# Nanobody swaps against a Bacteroidota lipocalin-like protein

The target is a lipocalin-like domain-containing protein from Bacteroidota: MKFNTLKITAVALLSTLVTSCAQRLTGTWTVQRYETVTPGQQGVSLQNIGTMKFKNYGTGEKDLDYTVLGLTRAEHAPFKWTWNDGKYVSITGDDSVFSKTWIIIENKRNHQKWKSTDGTNHIQILELRK

The starting nanobody, numbered sequentially along its chain: QVQLQESGGGLVQAGGSLRLSCTTSGLTSSIPVYSWFRQAPGEEREFVGAISRSDGRTDYADSVKGRFTISRDNAKNTFYLQMNSLKTEDTAVYYCAALRISRKVAPIIIIYWGQGTQVTVSS

Modelled complex:
Amino acid sequence: MKFNTLKITAVALLSTLVTSCAQRLTGTWTVQRYETVTPGQQGVSLQNIGTMKFKNYGTGEKDLDYTVLGLTRAEHAPFKWTWNDGKYVSITGDDSVFSKTWIIIENKRNHQKWKSTDGTNHIQILELRK
Amino acid sequence: QVQLQESGGGLVQAGGSLRLSCTTSGLTSSIPVYSWFRQAPGEEREFVGAISRSDGRTDYADSVKGRFTISRDNAKNTFYLQMNSLKTEDTAVYYCAALRISRKVAPIIIIYWGQGTQVTVSS
Repeated sequence: MKFNTLKITAVALLSTLVTSCAQRLTGTWTVQRYETVTPGQQGVSLQNIGTMKFKNYGTGEKDLDYTVLGLTRAEHAPFKWTWNDGKYVSITGDDSVFSKTWIIIENKRNHQKWKSTDGTNHIQILELRK
Repeated sequence: QVQLQESGGGLVQAGGSLRLSCTTSGLTSSIPVYSWFRQAPGEEREFVGAISRSDGRTDYADSVKGRFTISRDNAKNTFYLQMNSLKTEDTAVYYCAALRISRKVAPIIIIYWGQGTQVTVSS
């Protein structure tokens, strides 16, 4: 009785942890903000530019439309992604500013905030919302 | 590195004309768009207009449409803002900007800004 009860409890805790990690990013996210931060200058700020859909097995689709300095861009393309234990998200696919490794700053069920750099003083921020 | 430098600002009477220049240096062949912005005291930067490097198409803010014209001289790495029929509300610091899309190790959208040139329109 005590031995069986402990065994059931341990299985339930492990199952909860595994499912919580894998499911947080899957689904369709609105790209709420893409921003670059350059010290001493006004950076790029794009808001509500479309969606990124993260599918099971590390695939996804992006449907983004945005304007920067009067240039309209459309990014409607598949991508691949990998999840590194809540620390990094790597996005690969087309030649896009979104296709890179992102550092996870916030990892919530309905909100993601990621940061990247180009090896200089330019910092990129990406925010996703469900 | 891309650098931008504005010139041609100054004091002008309402109804007058002024031409601003933006000289660019660095990797300008990777710049798809050049733009002009302006900022009046206590306000945020406001879009004035843009020009596509590849085909020369332009777009303008409604407040300046028909009065301002953007052009470029790719051989001189320079683009221009011709301002006609100037009004006192056109008084601002004018900034040129360039959009670069890096494709190297870490793809990024980069905006380069000039340091600004003052335009003052007196009545």

Nothing here is measured; all structures and effects on binding are model predictions.

## Ser35 to Val, Ile109 to Val

Due to these swaps, the predicted interaction is undermined, and the starting design remains the baseline. There, Ser35 in CDR1 hydrogen-bonds to the backbone of the target's Leu69, and Ile109 in CDR3 packs against the target's Val44 and Val97. Valine lacks serine's hydroxyl and is shorter than isoleucine. Either loss could matter, but the candidate has no reliable pose to inspect.

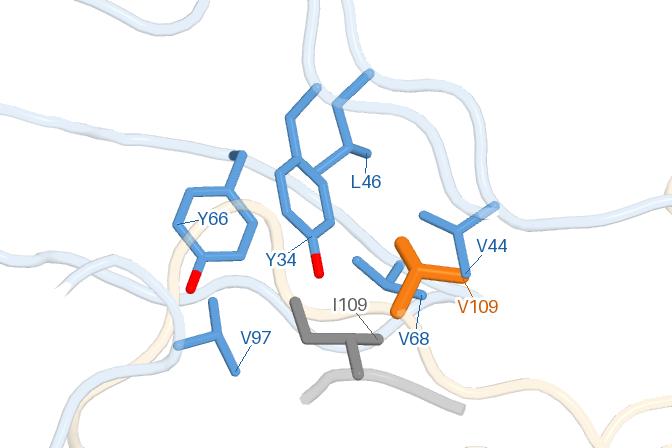
Ile109 to Val, overlaid on the baseline pose near target Val44 and Val97, with the old side chain gray, the new one orange and target residues blue. Throughout, dashed lines are the polar contacts of just the one model drawn; the description keeps to bonds found in a majority of the models.

## Ser35 to Trp, Ala97 to Met

When these swaps enter the baseline, predicted binding is weakened. Ser35 and CDR3's Ala97 are small residues that both rest against the target's Leu69. The candidate cannot be placed with confidence, but two bulky replacements plausibly crowd out that leucine.

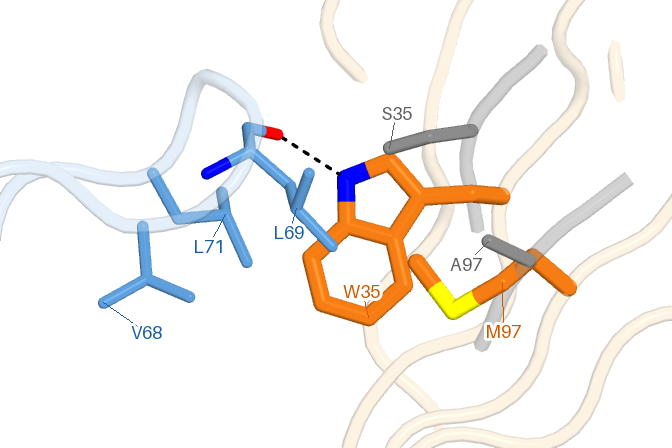
Ser35 to Trp and Ala97 to Met, with target Val68, Leu69 and Leu71.

## Arg103 to Asn, Ile109 to Glu

These substitutions reduce predicted affinity and leave the pose uncertain. In the baseline, CDR3's Arg103 forms a salt bridge with the target's Asp95, which neutral asparagine cannot reproduce. Glutamate at 109 would also bring a charge against the target's valines, so both swaps are suspect.

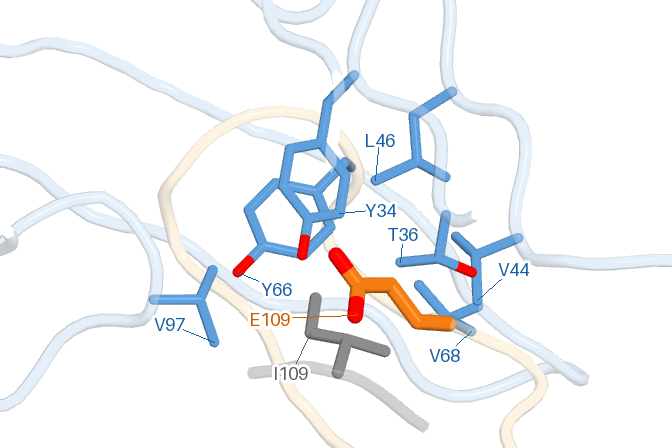
Ile109 to Glu, overlaid on the baseline pose near target Val44 and Val97.

## Ile101 to Pro, Pro107 to Leu

With these CDR3 swaps, modelled binding weakens. Ile101 only grazes the target's Arg73, whereas Pro107 lies against the target's Ser96 and Val97 and makes a backbone hydrogen bond to its Lys100. No dependable pose emerges. Proline restricts the backbone, so adding one and removing another may reshape the loop.

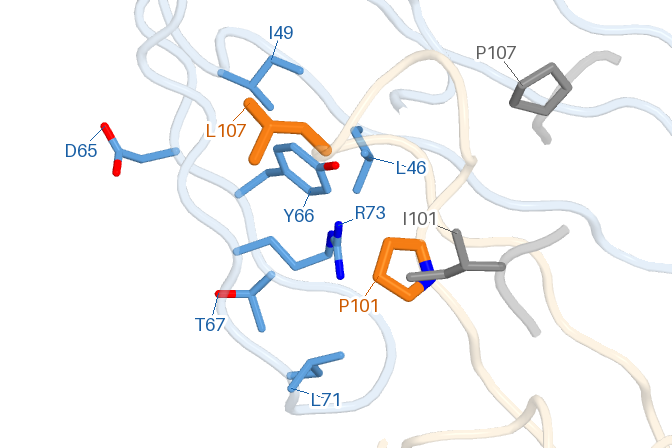
Pro107 to Leu and Ile101 to Pro, overlaid on the baseline pose, with target Tyr66, Leu71 and Arg73.

## Arg103 to Ile, Ile109 to Lys

These swaps undermine the predicted interaction, again without a settled pose. The nanobody gives up the charge that pairs with the target's Asp95 and puts lysine where isoleucine met hydrophobic side chains. Position 109 may dislike either charge, although both candidates that test this also lose Arg103.

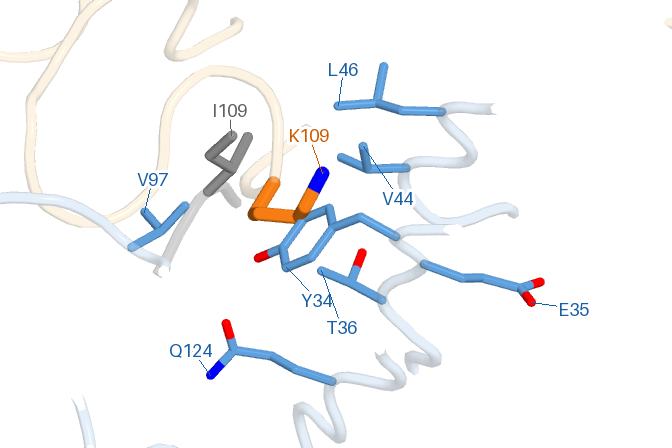
Ile109 to Lys, overlaid on the baseline pose near target Tyr34, Val44 and Val97.

## Val33 to Ala, Leu99 to Ile

Introducing this pair leaves predicted binding essentially unchanged, and the baseline stays. In CDR1, Ala33 still touches the target's Leu71, as valine did. In CDR3, Ile99 keeps leucine's contact with the target's Val68 and also reaches its Leu69. Preserving the nonpolar contacts probably explains the tolerance.

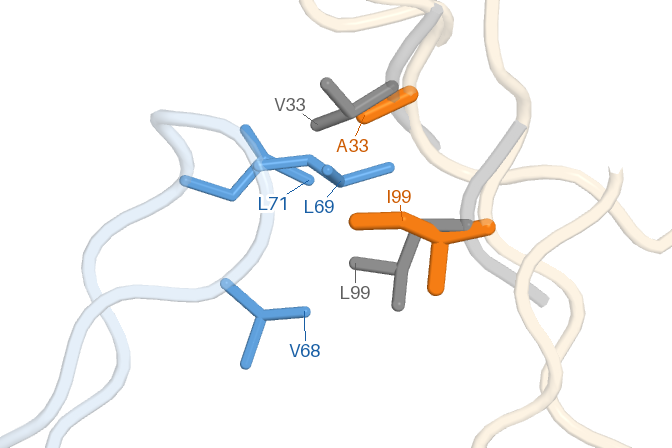
Leu99 to Ile and Val33 to Ala, with target Val68, Leu69 and Leu71.

## Ser35 to Tyr, Leu99 to Pro

These substitutions lower predicted affinity, and the model finds no convincing placement. Tyrosine is probably too large to copy serine's hydrogen bond to the backbone of the target's Leu69. Proline may both bend CDR3 and give up leucine's packing on the target's Val68.

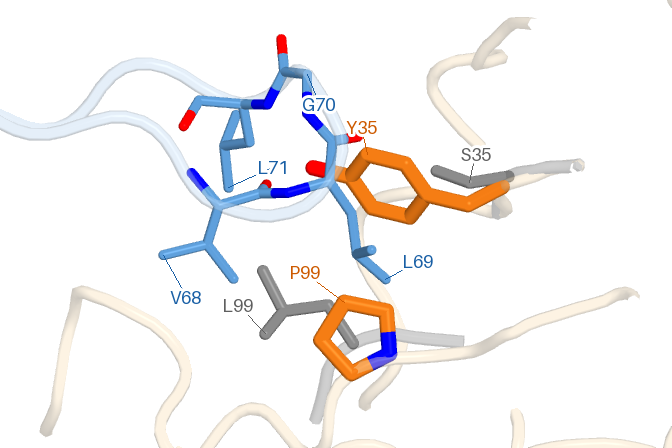
Ser35 to Tyr and Leu99 to Pro, overlaid on the baseline pose near target Val68 and Leu69.

## Leu99 to Val, Ile101 to Trp

With these swaps, computed binding holds steady, and neither is kept. Valine shortens the side chain facing the target's Val68, while tryptophan enlarges one that scarcely reaches its Arg73. The pose is unreliable, so contacts cannot explain the tie, and it is weak evidence of tolerance.

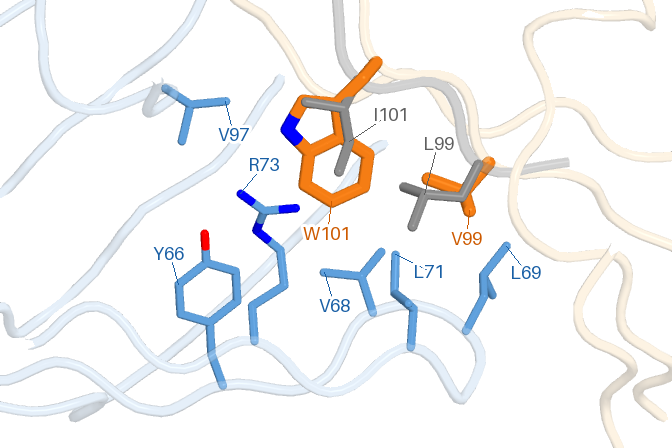
Ile101 to Trp and Leu99 to Val, with target Val68, Arg73 and Val97.

## Leu99 to Ala, Ile110 to Val

Due to this pair, the modelled interaction suffers. In the baseline, Leu99 meets the target's Val68 and CDR3's Ile110 meets its His122. Both swaps trim hydrophobic surface, alanine much more so, but with no trustworthy pose their effects cannot be separated.

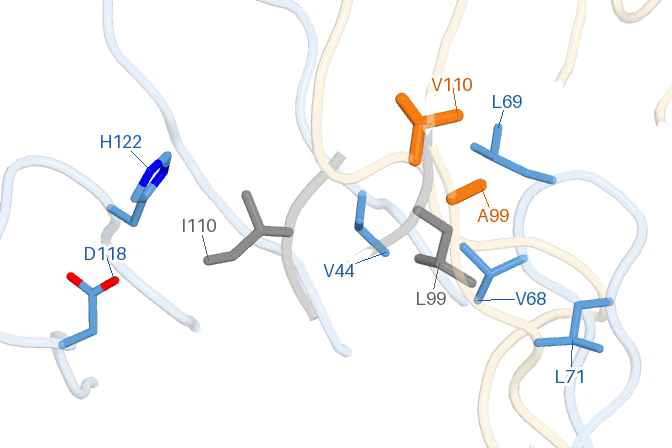
Leu99 to Ala and Ile110 to Val, overlaid on the baseline pose near target Val68 and His122.

## Ala98 to Leu, Leu99 to Phe

When these CDR3 neighbours are swapped, predicted binding is weakened. Ala98 only brushes the target's Leu69, and Leu99 already reaches its Val68. The added bulk may crowd that stretch or disturb the loop's base, though the pose is too uncertain to tell.

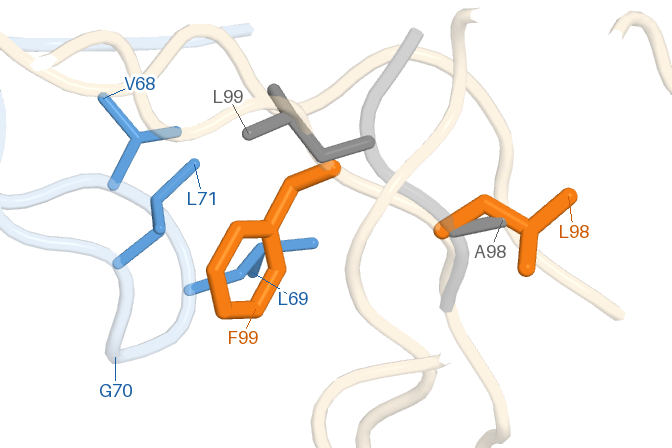
Leu99 to Phe and Ala98 to Leu, overlaid on the baseline pose near target Val68 and Leu69.

## Ile110 to Asn, Ile111 to Leu

These substitutions reduce expected affinity and yield no secure pose. Asparagine makes the residue facing the target's His122 polar. Ile111 in CDR3 sits among the target's Val44, Val68 and Leu69, where leucine's different branching might fit less well despite its equal size.

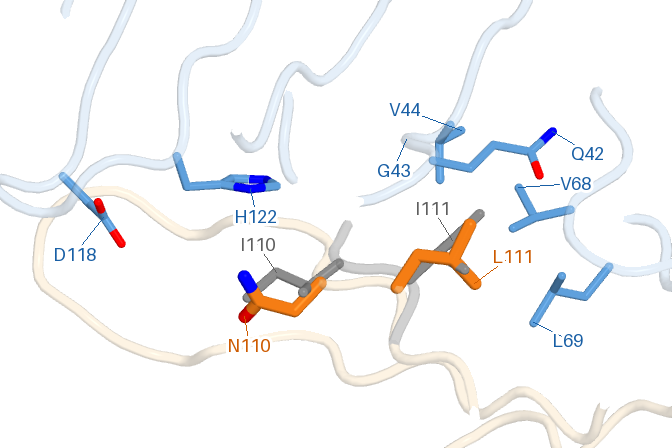
Ile111 to Leu and Ile110 to Asn, with target Val44, Val68, Leu69 and His122.

## Leu99 to Gly, Ile110 to Val

With this pair, predicted binding weakens and the placement is doubtful. Glycine removes the side chain that met the target's Val68 and may loosen CDR3. The result echoes alanine at 99, but both candidates also shorten Ile110 beside the target's His122, so neither isolates the cause.

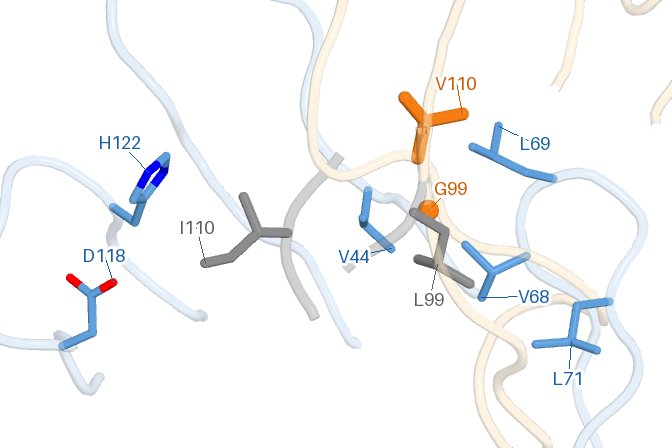
Ile110 to Val and Leu99 to Gly, overlaid on the baseline pose near target Val68 and His122.

## Leu99 to Ile, Pro107 to Ser

Due to these swaps, the predicted interaction is undermined, with no clear pose. Ile99 was tolerated alongside Ala33, so suspicion leans toward Ser107. Serine can still make a backbone hydrogen bond, but lacks the rigid ring that lay against the target's Ser96 and Val97.

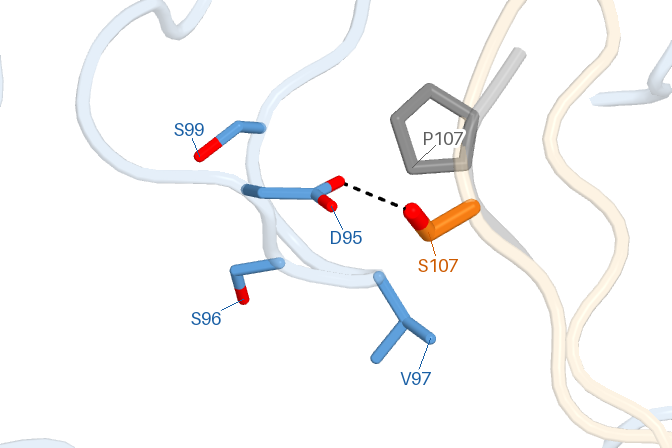
Pro107 to Ser, with target Asp95, Ser96, Val97 and Ser99.

## Ile108 to Tyr, Ile109 to Leu

When these CDR3 swaps are introduced, predicted binding is greatly improved, and the candidate becomes the baseline. Ile108 packed against the target's Thr36, His122 and Gln124. Tyr108 gives up the threonine, keeps the other two, reaches the target's Asp118, and hydrogen-bonds to both Asp118 and His122. A ring tipped with a hydroxyl seems well suited to this polar patch.

Leu109 retains the target's Val44 and Val97, adds packing on its Tyr34, and makes backbone hydrogen bonds to Tyr34 and Thr36, suggesting that the loop settles more closely against that strand.

Elsewhere, the nanobody's Pro32 and Pro107 gain packing on the target's Arg73 and Lys100, respectively, and its Arg57 hydrogen-bonds to the backbone of the target's Thr72. Ile110 leaves the target's His122 and now touches its Gln41. The credit belongs to the two swaps jointly.

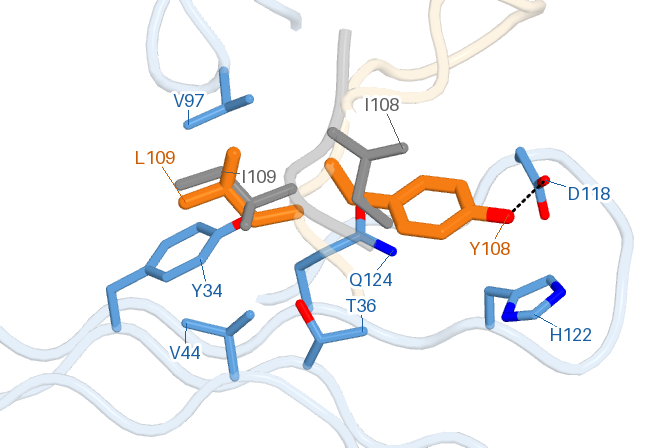
Ile108 to Tyr and Ile109 to Leu, with target Tyr34, Thr36, Val44, Asp118 and His122.

## Val33 to Ile, Ile110 to Val

These substitutions enhance predicted affinity, and both join the baseline. The longer Ile33 keeps the target's Leu71 and extends to its Arg73, while Val110 preserves the contact with its Gln41. The added reach is a plausible, though unisolated, source of the gain. Val110 earlier appeared in weaker candidates, but those also cut back Leu99 and had different neighbours at 108 and 109.

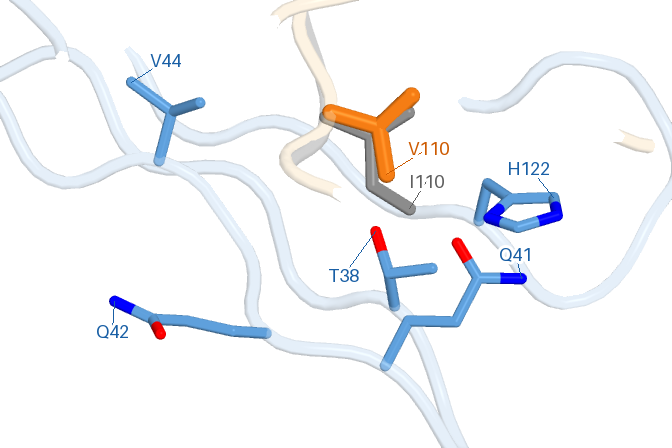
Ile110 to Val, with target Thr38, Gln41, Val44 and His122.

## Ile101 to Met, Val105 to Tyr

With these CDR3 swaps, modelled binding holds steady, and the baseline is unchanged. Flexible Met101 packs against the target's Asp95 and Val97, where isoleucine only skimmed its Arg73 and Val97. Tyr105, however, loses valine's contact with the target's Asp118 and finds no lasting partner. The nanobody's Tyr108, Ile111 and Tyr112 gain contacts with the target's Thr36, Gln42 and Gln41, respectively, yet gains and losses apparently cancel.

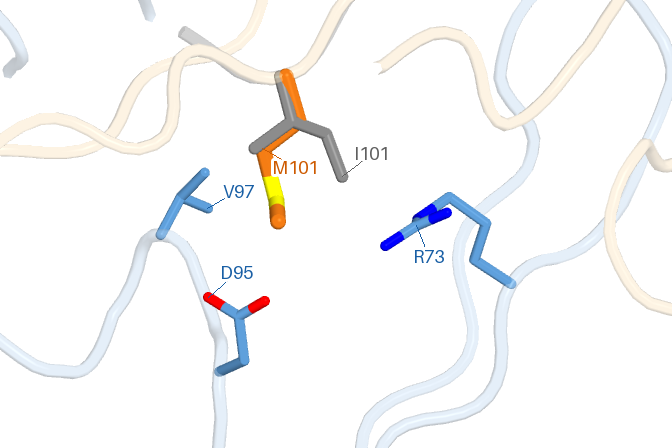
Ile101 to Met, with target Arg73, Asp95 and Val97.

## Thr58 to Val, Tyr108 to Phe

Due to this pair, the predicted interaction is weakened, and the baseline stands. Position 58 in CDR2 hardly touches the target's Leu71 before or after. Phe108 still packs on the target's His122 and Gln124, but loses both hydrogen bonds and the Asp118 contact. The missing hydroxyl is the likelier cause, although the swaps come together.

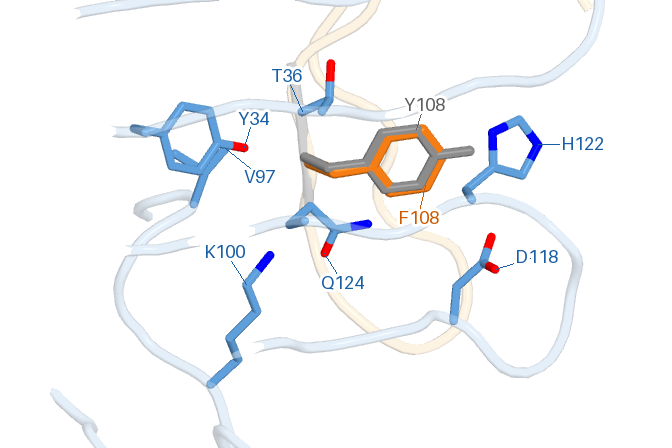
Tyr108 to Phe, with target Asp118, His122 and Gln124.

## Ala50 to Trp, Val110 to Leu

When these swaps enter the baseline, computed binding is weakened, so neither is kept. In CDR2, Trp50 retains alanine's contact with the target's Leu71 and adds packing and a hydrogen bond to the backbone of its Gly70. Leu110 trades the target's Gln41 for His122. Meanwhile, the nanobody's Pro32 and Ile33 lose the target's Arg73, and Arg57 loses its bond to the target's Thr72. The extra bulk may shift the nanobody, costing more than it adds.

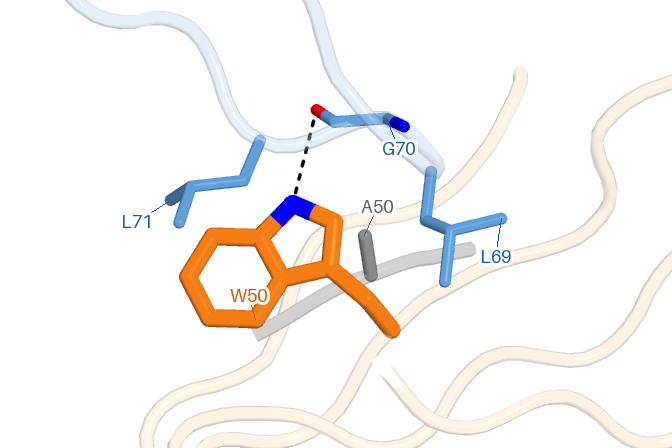
Ala50 to Trp, with target Leu69, Gly70 and Leu71.

## The best design and what the target wants

The best design carries Val33 to Ile, Ile108 to Tyr, Ile109 to Leu and Ile110 to Val. It is predicted to bind far better than the start, with a confidently modelled interface.

Its sequence: QVQLQESGGGLVQAGGSLRLSCTTSGLTSSIPIYSWFRQAPGEEREFVGAISRSDGRTDYADSVKGRFTISRDNAKNTFYLQMNSLKTEDTAVYYCAALRISRKVAPYLVIYWGQGTQVTVSS

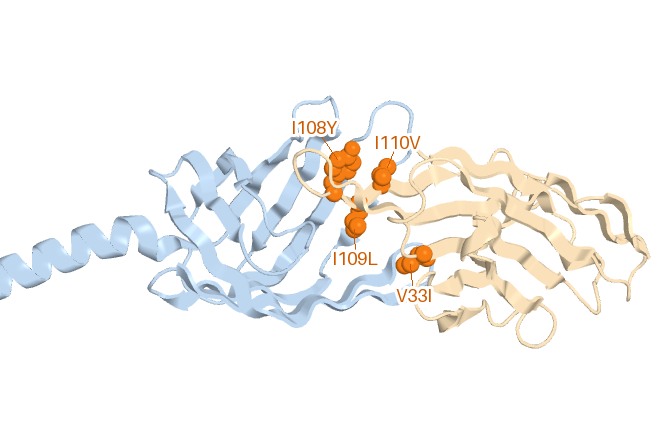
The whole final complex, with the target pale blue, the nanobody pale orange and side chains that differ from the start as orange spheres.

The predictions favor a CDR3 that combines hydrophobic packing with well-placed polar bonds. They prefer tyrosine at 108, bonding to the target's Asp118 and His122, beside leucine at 109 against its Tyr34, Val44, Tyr66 and Val97. They also support keeping Pro107 by the target's Lys100, Arg103 opposite its Asp95, and Ile111 against its Val44 and Leu69, with a compact valine at 110.

Around the target's Val68 to Arg73 stretch, they favor small residues at nanobody positions 35, 50 and 97, especially the hydrogen-bonding Ser35, a medium aliphatic side chain at 99, and isoleucine at 33.

Since every swap was tested in a pair, the cautions are inferences. The predictions argue against crowding the target's Leu69 and Leu71, placing charge at 109, cutting 99 back to alanine or glycine, replacing Pro107, and removing the hydroxyl of Tyr108.